# Shaping a nanobody against Exoribonuclease II

An arginine on one of the target's strands is the landmark of this site: the starting nanobody meets it with a salt bridge, a hydrogen bond and nonpolar contact all at once. The target is Exoribonuclease II from an unclassified Synechococcus, possibly just one domain of it.

Target sequence: MREGLTIAREDQRHWQQVWFERHQSHQWPVDFLRWLRPQDRLGLVRLDELAMDVAAECPAGSLPGDALLLRVDQVDSQCDQLRLLALAR

Starting nanobody: EVQLQASGGGLVQAGGSLRLSCAASRSISSLAQMGWYRQAPGKQRELVASILSSGSTYYPDSVKGRFAISRDNAENTVYLQMNSLKPEDTAVYYCNTLTYRAREFWGQGTQVTVSS

Backbone model:
């Protein structure tokens, strides 16, 4: 029933990993939105360049609206690995 | 889109050990965070272990030193090793993941019962 949506989302995830793999040396300005798992310092950040919100490790004490720099800490699209890290500016 | 299958629960005497497994339907190395939660009757669900894609782990004080979370990327499986079990660890244990798009998925629970 929702197979088409599932396939599209998985395709989008793979494209995101390939995109991050091609741009590993880049840092992107992002805005901190909110904590998702505060105990793990995992937050939600807005990446305007790709029109998406992503989960990333964020600095302790981040507040909504804080400007951070997102970088790829590890990516391997063939092994389906992706690690995103947001740093204080 | 992430299916999680928890297993390994059972009945064990106090002081004993169990290892829970959570198999994922896709690569766990691409998931932002995986965790184990538990819920005892009449209580709220609580986190007992989590692991980030970086390998960083977290444990609440109630289980720290007794529980260990680990993962095997080749098998797409996350484990919870539970040692020195106490009757108060009796609960249904659930595995959970958060994707990098902030989507949350839960496995079905596995019962752990620790007899005194």
């Amino acid at each position: 029933m929702r197979e088409g949506l599932t396939i599209a989302r998985e395709d989008q995830r793979h494209w995101q990993q390939v995109w991050f793999e091609r741009h590993q040396s880049h840092q992107w300005p992002v805005d901190f939105l909110r904590w998702l798992r505060p105990q793990d310092r995992l937050g939600l950040v807005r990446l305007d360049e790709l029109a998406m919100d992503v989960a990333a490790e964020c600095p302790a004490g981040s507040l909504p609206g804080d400007a951070l720099l997102l970088r790829v800490d590890q990516v391997d699209s063939q092994c389906d690995q992706l690690r995103l890290l947001a740093l204080a500016r | 889109e992430v299916q999680l299958q928890a297993s390994g629960g059972g009945l064990v005497q106090a002081g004993g050990s169990l290892r829970l497994s959570c198999a994922a339907s896709r690569s766990i190395s691409s998931l932002a965070q995986m965790g184990w939660y538990r819920q005892a009757p009449g209580k709220q669900r609580e986190l007992v272990a989590s692991i980030l894609s970086s390998g960083s782990t977290y444990y609440p004080d109630s289980v720290k030193g007794r529980f260990a979370i680990s993962r095997d990327n080749a098998e797409n499986t996350v484990y919870l090793q539970m040692n020195s079990l106490k009757p108060e660890d009796t609960a249904v244990y659930y595995c959970n993941t958060l994707t990098y798009r902030a989507r949350e998925f839960w496995g079905q629970g596995t019962q752990v019962t620790v007899s005194s």

All structures and binding effects here are computed, not measured. Numbering runs sequentially along each chain rather than following an antibody scheme. Every change is made in the nanobody and compared with the baseline, the best design so far, and only improvements carry forward.

## Round 1: Tyr100Trp and Arg101Trp

One would expect the Tyr100Trp, Arg101Trp variant to bind much more tightly than the starting design. In CDR3, Trp100 keeps the tyrosine's hydrogen bonds to the backbone of target Ala55 and Leu82 and extends its packing to Ala56. Arg101 rests against target Met52, whereas Trp101 lies against Arg13, Gln17 and Leu82 and hydrogen bonds to Gln16. The broad indole rings plausibly bury more surface, though their separate contributions are unknown. This becomes the baseline.

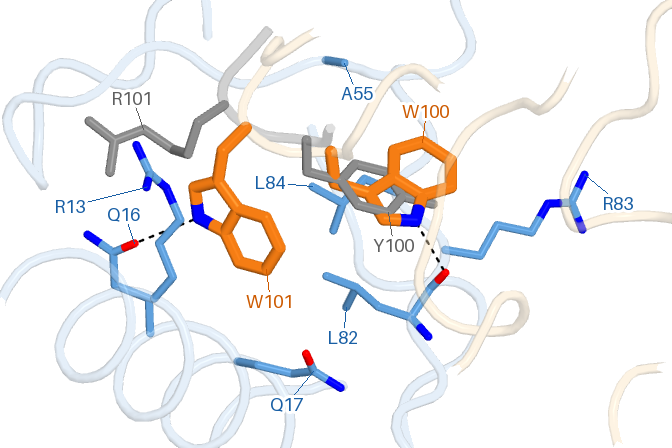
Tyr100Trp and Arg101Trp, with old side chains gray, new ones orange, and target residues including Arg13, Gln16, Ala55 and Leu82 blue. In every panel, a dashed line is a polar contact in that particular model; some don't hold up in repeat predictions, and the text doesn't count them.

## Round 2: Ser29Lys and Asn96Gln

With Ser29Lys and Asn96Gln, predicted binding drops. In CDR1, Lys29 still touches target Gln81 but loses the serine's hydrogen bonds to the backbone of Cys79, Asp80 and Leu82. Gln96 in CDR3, like the asparagine, only grazes target Arg37. The binder's Gln33 also lets go of target Arg37 and Asp40, so the cost may be spread across the interface.

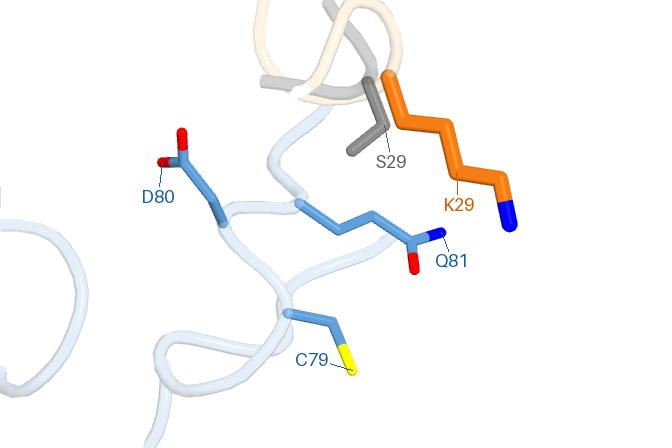
Ser29Lys beside target Cys79, Asp80 and Gln81.

## Round 3: Ser29Gly and Leu98Val

Ser29Gly with Leu98Val appears beneficial to binding in the model. Gly29 gives up the serine's side-chain contacts but keeps the backbone hydrogen bond to target Leu82, so the hydroxyl seems dispensable. In CDR3, the shorter Val98 trades target Leu36 for Arg37 and Leu42, and neighboring Thr99 gains a hydrogen bond to target Glu10. Both changes enter the baseline.

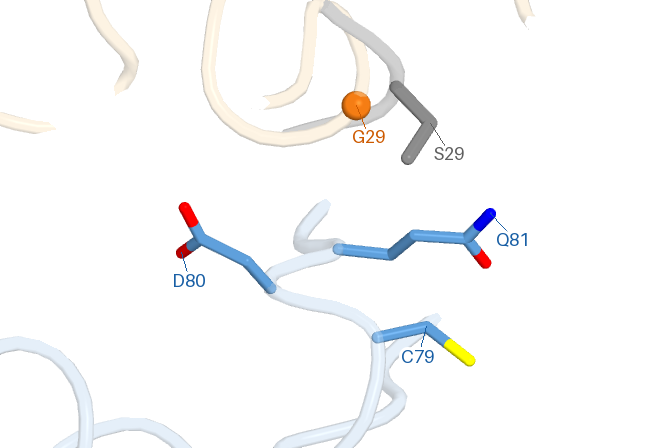
Ser29Gly beside target Cys79, Asp80 and Gln81.

## Round 4: Tyr58Ala and Ala102Ile

If Tyr58Ala and Ala102Ile are introduced, the target is predicted to find the nanobody a far looser partner. No reliable pose emerges, so we reason from the baseline. Alanine removes the CDR2 ring that rests on target Gln39. Isoleucine adds bulk in CDR3, where Ala102 just brushes target Leu36, Leu44, Val54 and Ala55, and may not fit.

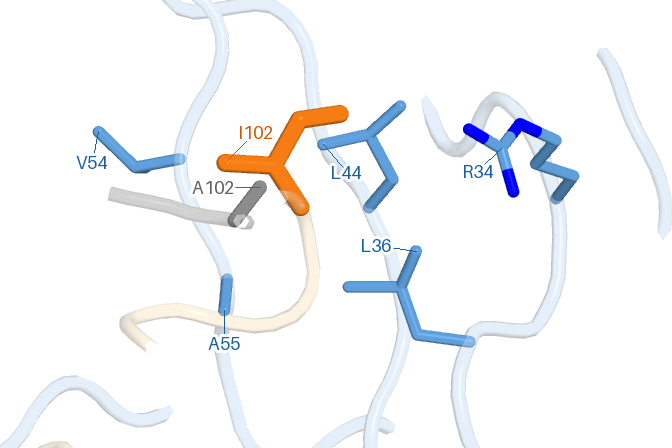
Ala102Ile, laid onto the baseline pose, near target Leu36, Leu44, Val54 and Ala55.

## Round 5: Trp100Ser and Trp101Gly

The Trp100Ser, Trp101Gly variant would be expected to bind far more weakly. Its placement on the target becomes uncertain. Serine and glycine cannot fill the space the rings occupy, against the target's strands at Ala55 and Leu82 and its helix at Arg13 and Gln17. This supports the view that the pair anchors CDR3.

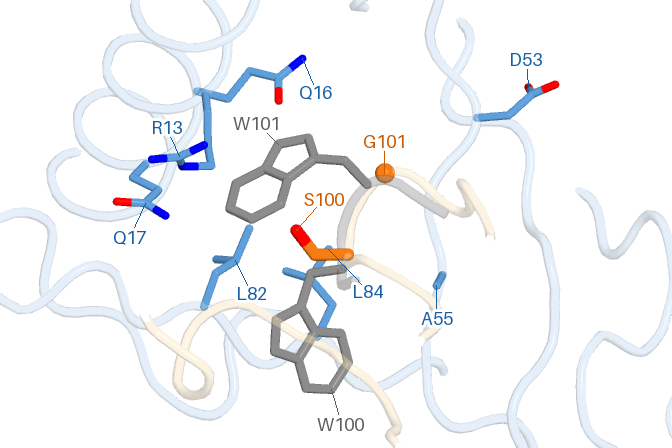
Trp100Ser and Trp101Gly near target Arg13, Gln17, Ala55 and Leu82.

## Round 6: Arg26Tyr and Ser54Ala

Trying Arg26Tyr and Ser54Ala lowers modelled binding. In CDR1, Tyr26 keeps contact with target Arg13 and removes a like-charge pairing, but sacrifices the arginine's salt bridge to Glu10. The binder's Thr99, Trp101 and Arg103 lose Glu10 too. Ala54 in CDR2 sits closer against target Arg83 than serine does, apparently without making up the loss.

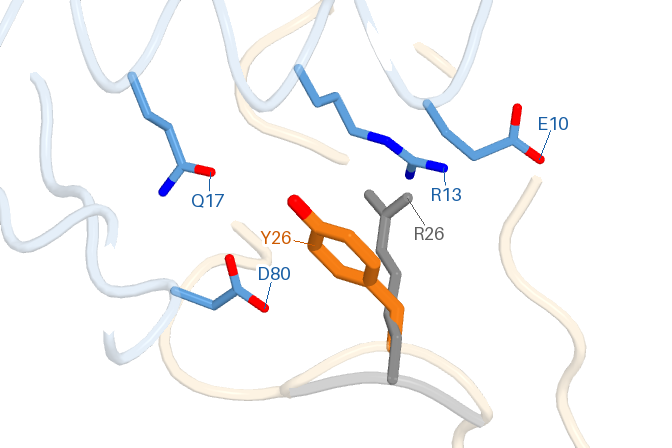
Arg26Tyr near target Glu10, Arg13, Gln17 and Asp80.

## Round 7: Ser50Asn and Ile51Met

Ser50Asn with Ile51Met appears strongly detrimental to predicted binding. In CDR2, Asn50 retains the serine's hydrogen bond to target Asp40, and position 51 has no lasting target contact with either residue. The damage may be indirect: the binder's Gln33 loses its bond to target Asp40, while Asn96 and Val98 lose target Arg37.

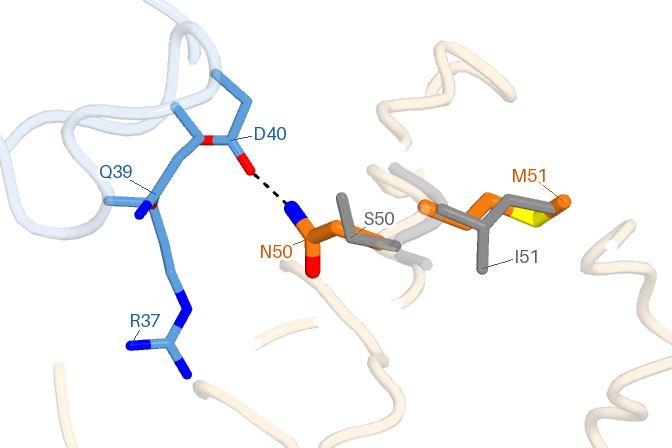
Ser50Asn and Ile51Met near target Arg37, Gln39 and Asp40.

## Round 8: Ala32Gly and Leu52Ile

Engineering in Ala32Gly and Leu52Ile should, by the model, make a much looser partner. Gly32 in CDR1 lacks the methyl that meets target Leu42. In CDR2, Leu52 lies against target Asp40 and Glu57, whereas Ile52 only skims Asp40. The pose shifts, and the binder's Gly29 loses its backbone bond to target Leu82. A more flexible CDR1 or branching near the CDR2 backbone could be responsible.

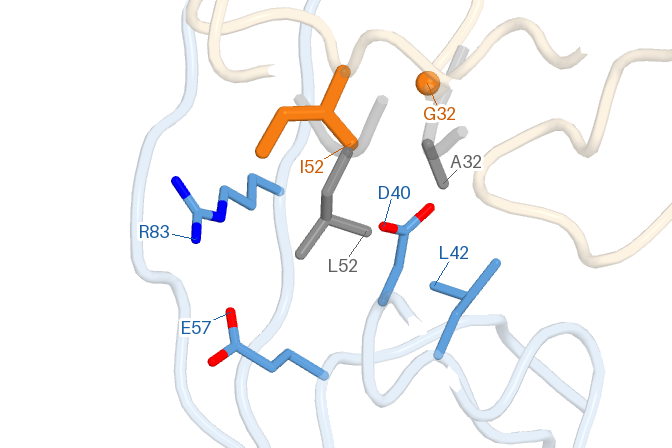
Leu52Ile and Ala32Gly near target Asp40, Leu42, Glu57 and Arg83.

## Round 9: Arg26Tyr and Asn96Leu

One would expect Arg26Tyr with Asn96Leu to bind much more weakly than the baseline. Tyr26 now holds no steady contact, and CDR3 again loses its grip on target Glu10. Leu96 cannot reproduce the asparagine's hydrogen bond to target Arg37. The recurring loss suggests that Arg26 helps organize the contacts around Glu10.

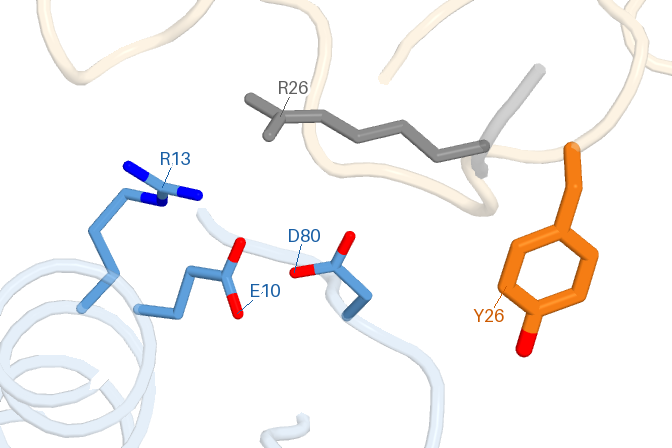
Arg26Tyr near target Glu10, Arg13 and Asp80.

## Round 10: Tyr58Leu and Trp100Tyr

With Tyr58Leu and Trp100Tyr, computed binding falls sharply. Leu58 still reaches target Gln39 and adds Asp40, and Tyr100 keeps the tryptophan's listed partners while adding a hydrogen bond to the backbone of target Leu84. These local contacts do not explain the drop. Nearby, however, the binder's Leu47 loses target Gln39, and Gln33 loses target Arg37 and Asp40.

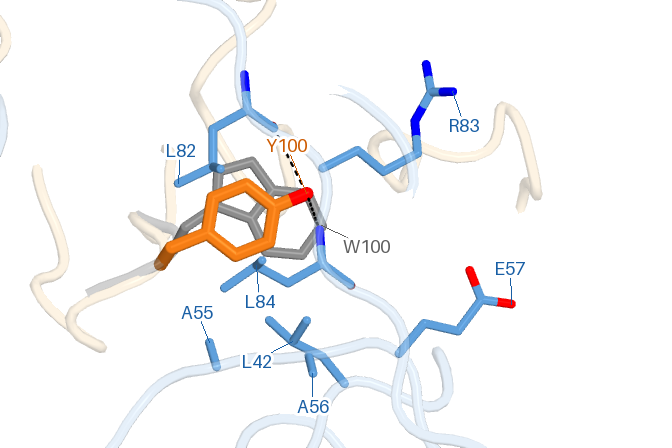
Trp100Tyr among target residues including Ala55, Leu82, Arg83 and Leu84.

## Round 11: Gly29Leu and Leu52Ala

Gly29Leu with Leu52Ala appears to help binding, as modelled. Leu29 keeps the backbone bond to target Leu82 and adds packing against Gln81. Ala52 releases target Glu57 but stays against Asp40, while the binder's Ser53 settles against target Arg83 and Trp100 regains Ala56. Trimming a greasy side chain beside acidic residues may let CDR2 sit better. This is the new baseline.

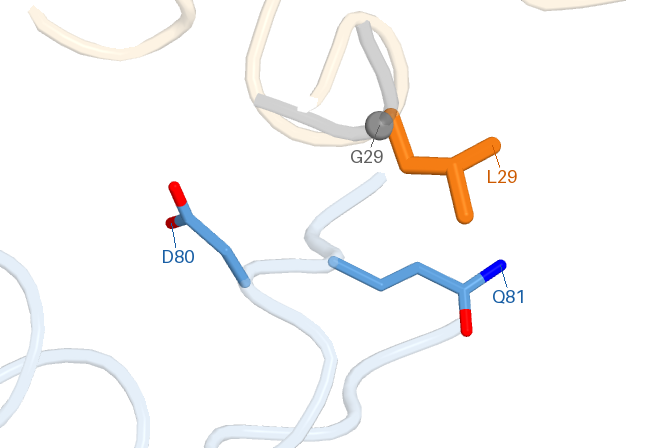
Gly29Leu beside target Asp80 and Gln81.

## Round 12: Thr57Phe and Trp101Gly

If Thr57Phe and Trp101Gly are built in, the prediction is a looser partner. Position 57 in CDR2 stays clear of the target either way. Gly101 forfeits the ring's contacts with target Ala8, Glu10, Arg13, Gln16, Gln17 and Leu82, and merely brushes Asp53. The missing ring is the likelier cause.

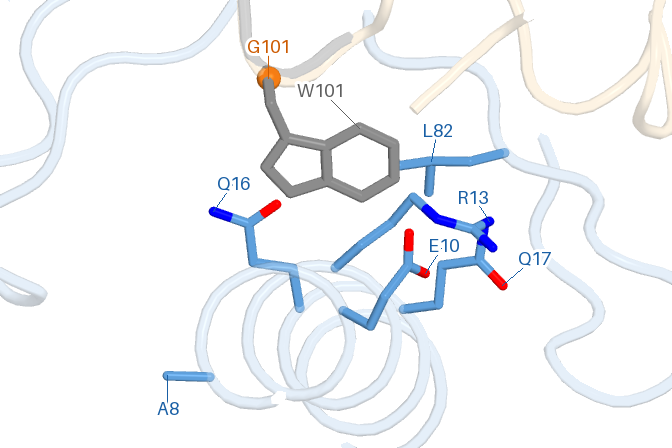
Trp101Gly near target Glu10, Arg13, Gln16, Gln17 and Leu82.

## Round 13: Gln33Trp and Trp101Glu

The Gln33Trp, Trp101Glu variant is expected to bind about as tightly as the baseline. In CDR1, Trp33 keeps the glutamine's contacts with target Arg37 and Asp40, adding Leu42 and a hydrogen bond to Asp40. Glu101 exchanges broad packing for a salt bridge with target Arg13. Charge pairing may substitute for the ring, or Trp33 may offset a loss. Neither change is retained.

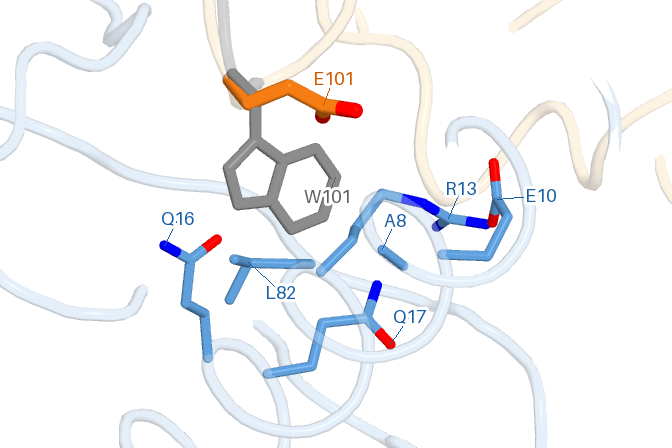
Trp101Glu near target Glu10, Arg13, Gln16, Gln17 and Leu82.

## Round 14: Thr99His and Ala102Trp

Trying Thr99His and Ala102Trp sends predicted binding steeply down. The model finds no dependable pose. Histidine replaces the CDR3 threonine that hydrogen bonds to target Glu10, and tryptophan puts a large ring toward target Leu36, Leu44, Val54 and Ala55. As with isoleucine at 102, crowding is plausible but unproven.

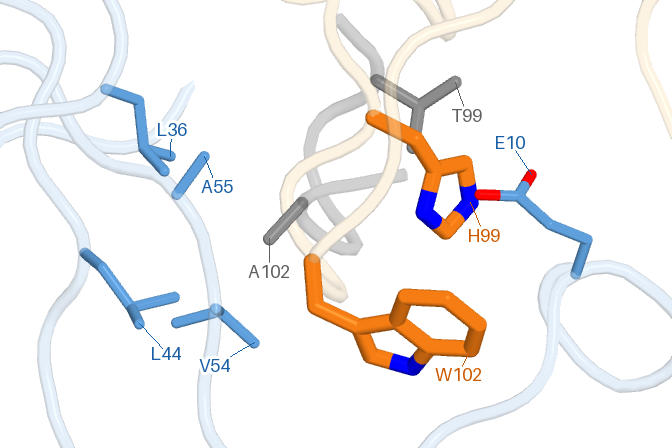
Ala102Trp and Thr99His, laid onto the baseline pose, near target Glu10, Leu36, Leu44, Val54 and Ala55.

## Round 15: Ser53Gln and Phe105Ile

Ser53Gln with Phe105Ile appears very harmful to modelled binding. In CDR2, Gln53 still lies against target Arg83, but its hydrogen bond goes to the backbone of Leu82 instead. Position 105 in CDR3 has no persistent target contact before or after. Such modest differences leave the size of the drop unexplained; Phe105 might support the loop from within.

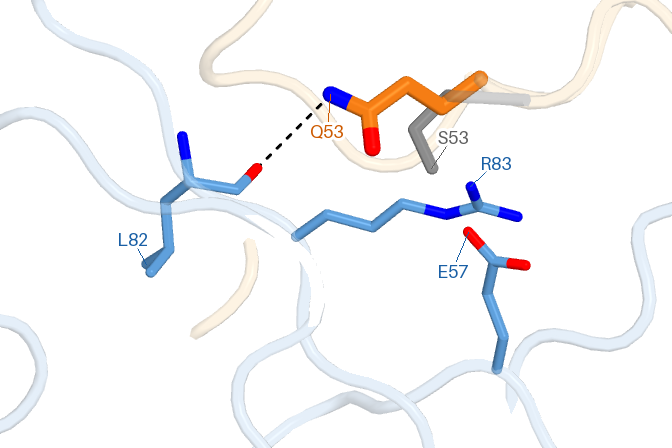
Ser53Gln near target Glu57, Leu82 and Arg83.

## Round 16: Ser50Asn and Thr99Leu

Given Ser50Asn and Thr99Leu, the target is predicted to find the nanobody a much looser partner. The binder adopts a different pose, in which neither new residue holds the target. The hydrogen bonds from Ser50 to target Asp40 and from Thr99 to target Glu10 both vanish. Small hydroxyl side chains may suit these carboxylates especially well.

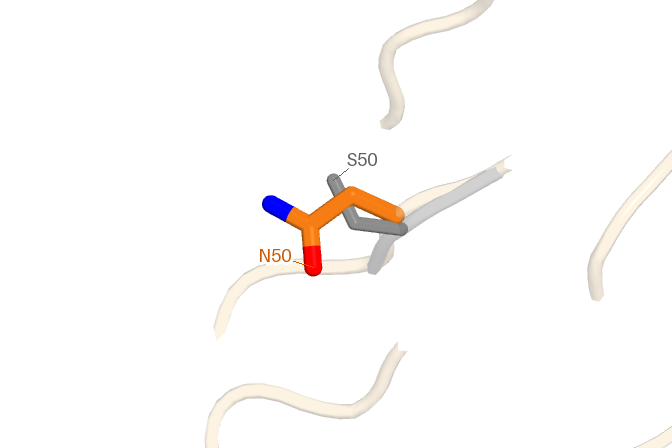
Ser50Asn, with the old binder laid onto the new pose and no target residue close enough to draw.

## Round 17: Tyr58Ile and Glu104Gly

One would expect Tyr58Ile with Glu104Gly to bind far more weakly than the baseline. No trustworthy pose is found. Isoleucine removes the flat ring facing target Gln39, and glycine removes the CDR3 salt bridge to target Arg37. These partners are near neighbors, so one patch probably loses support from both loops.

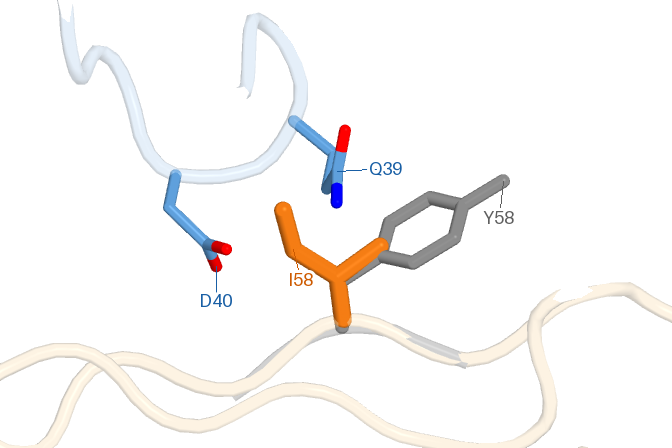
Tyr58Ile, laid onto the baseline pose, near target Gln39 and Asp40.

## Round 18: Ser50Glu and Tyr58Val

With Ser50Glu and Tyr58Val, binding drops heavily, according to the model. The pose is again unresolved. Glutamate would put a negative charge where serine hydrogen bonds to target Asp40, inviting repulsion, and valine offers target Gln39 much less surface than tyrosine.

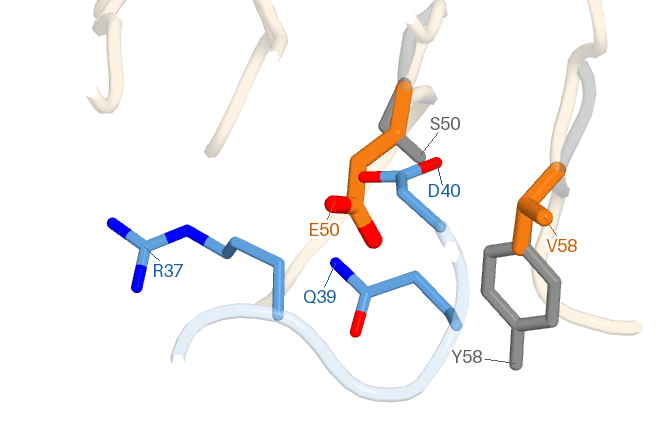
Ser50Glu and Tyr58Val, laid onto the baseline pose, near target Arg37, Gln39 and Asp40.

## The resulting design

The best design comes from round 11 and differs from the start by Ser29Leu, Leu52Ala, Leu98Val, Tyr100Trp and Arg101Trp. It is predicted to bind far better than the start, with a confidently modelled interface.

Final nanobody: EVQLQASGGGLVQAGGSLRLSCAASRSILSLAQMGWYRQAPGKQRELVASIASSGSTYYPDSVKGRFAISRDNAENTVYLQMNSLKPEDTAVYYCNTVTWWAREFWGQGTQVTVSS

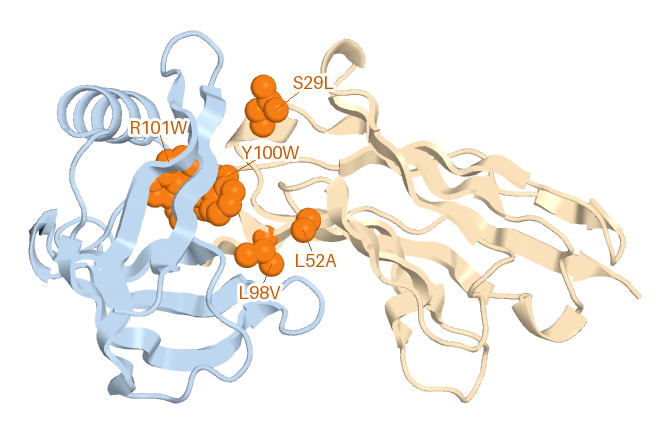
The final complex, with the target pale blue, the binder pale orange, and side chains that differ from the start as orange spheres.

## What this target wants

Because changes come in pairs, preferences at single positions are inferences. The predictions favor a CDR3 anchored by Trp100 against target Ala55 and Leu82 through Leu84, with Trp101 against the helix around Arg13. Glutamate at 101 holds even when accompanied by Trp33, whereas both glycine variants lose ground.

Around that anchor, they favor matched polar partners: the binder's Arg26 and Thr99 for target Glu10, Asn96 and Glu104 for target Arg37, Ser50 for target Asp40, and Ser53 for target Arg83. Binder position 29 accepts glycine or leucine, both preserving the backbone bond to target Leu82. Compact nonpolar residues suit binder positions 32, 52, 98 and 102, and tyrosine suits 58, facing target Gln39.

The predictions argue against enlarging the binder's Ser50, Thr99 or Ala102, swapping Tyr58 for an aliphatic residue, giving up the salt bridges of Arg26 or Glu104, and stripping both tryptophans from CDR3.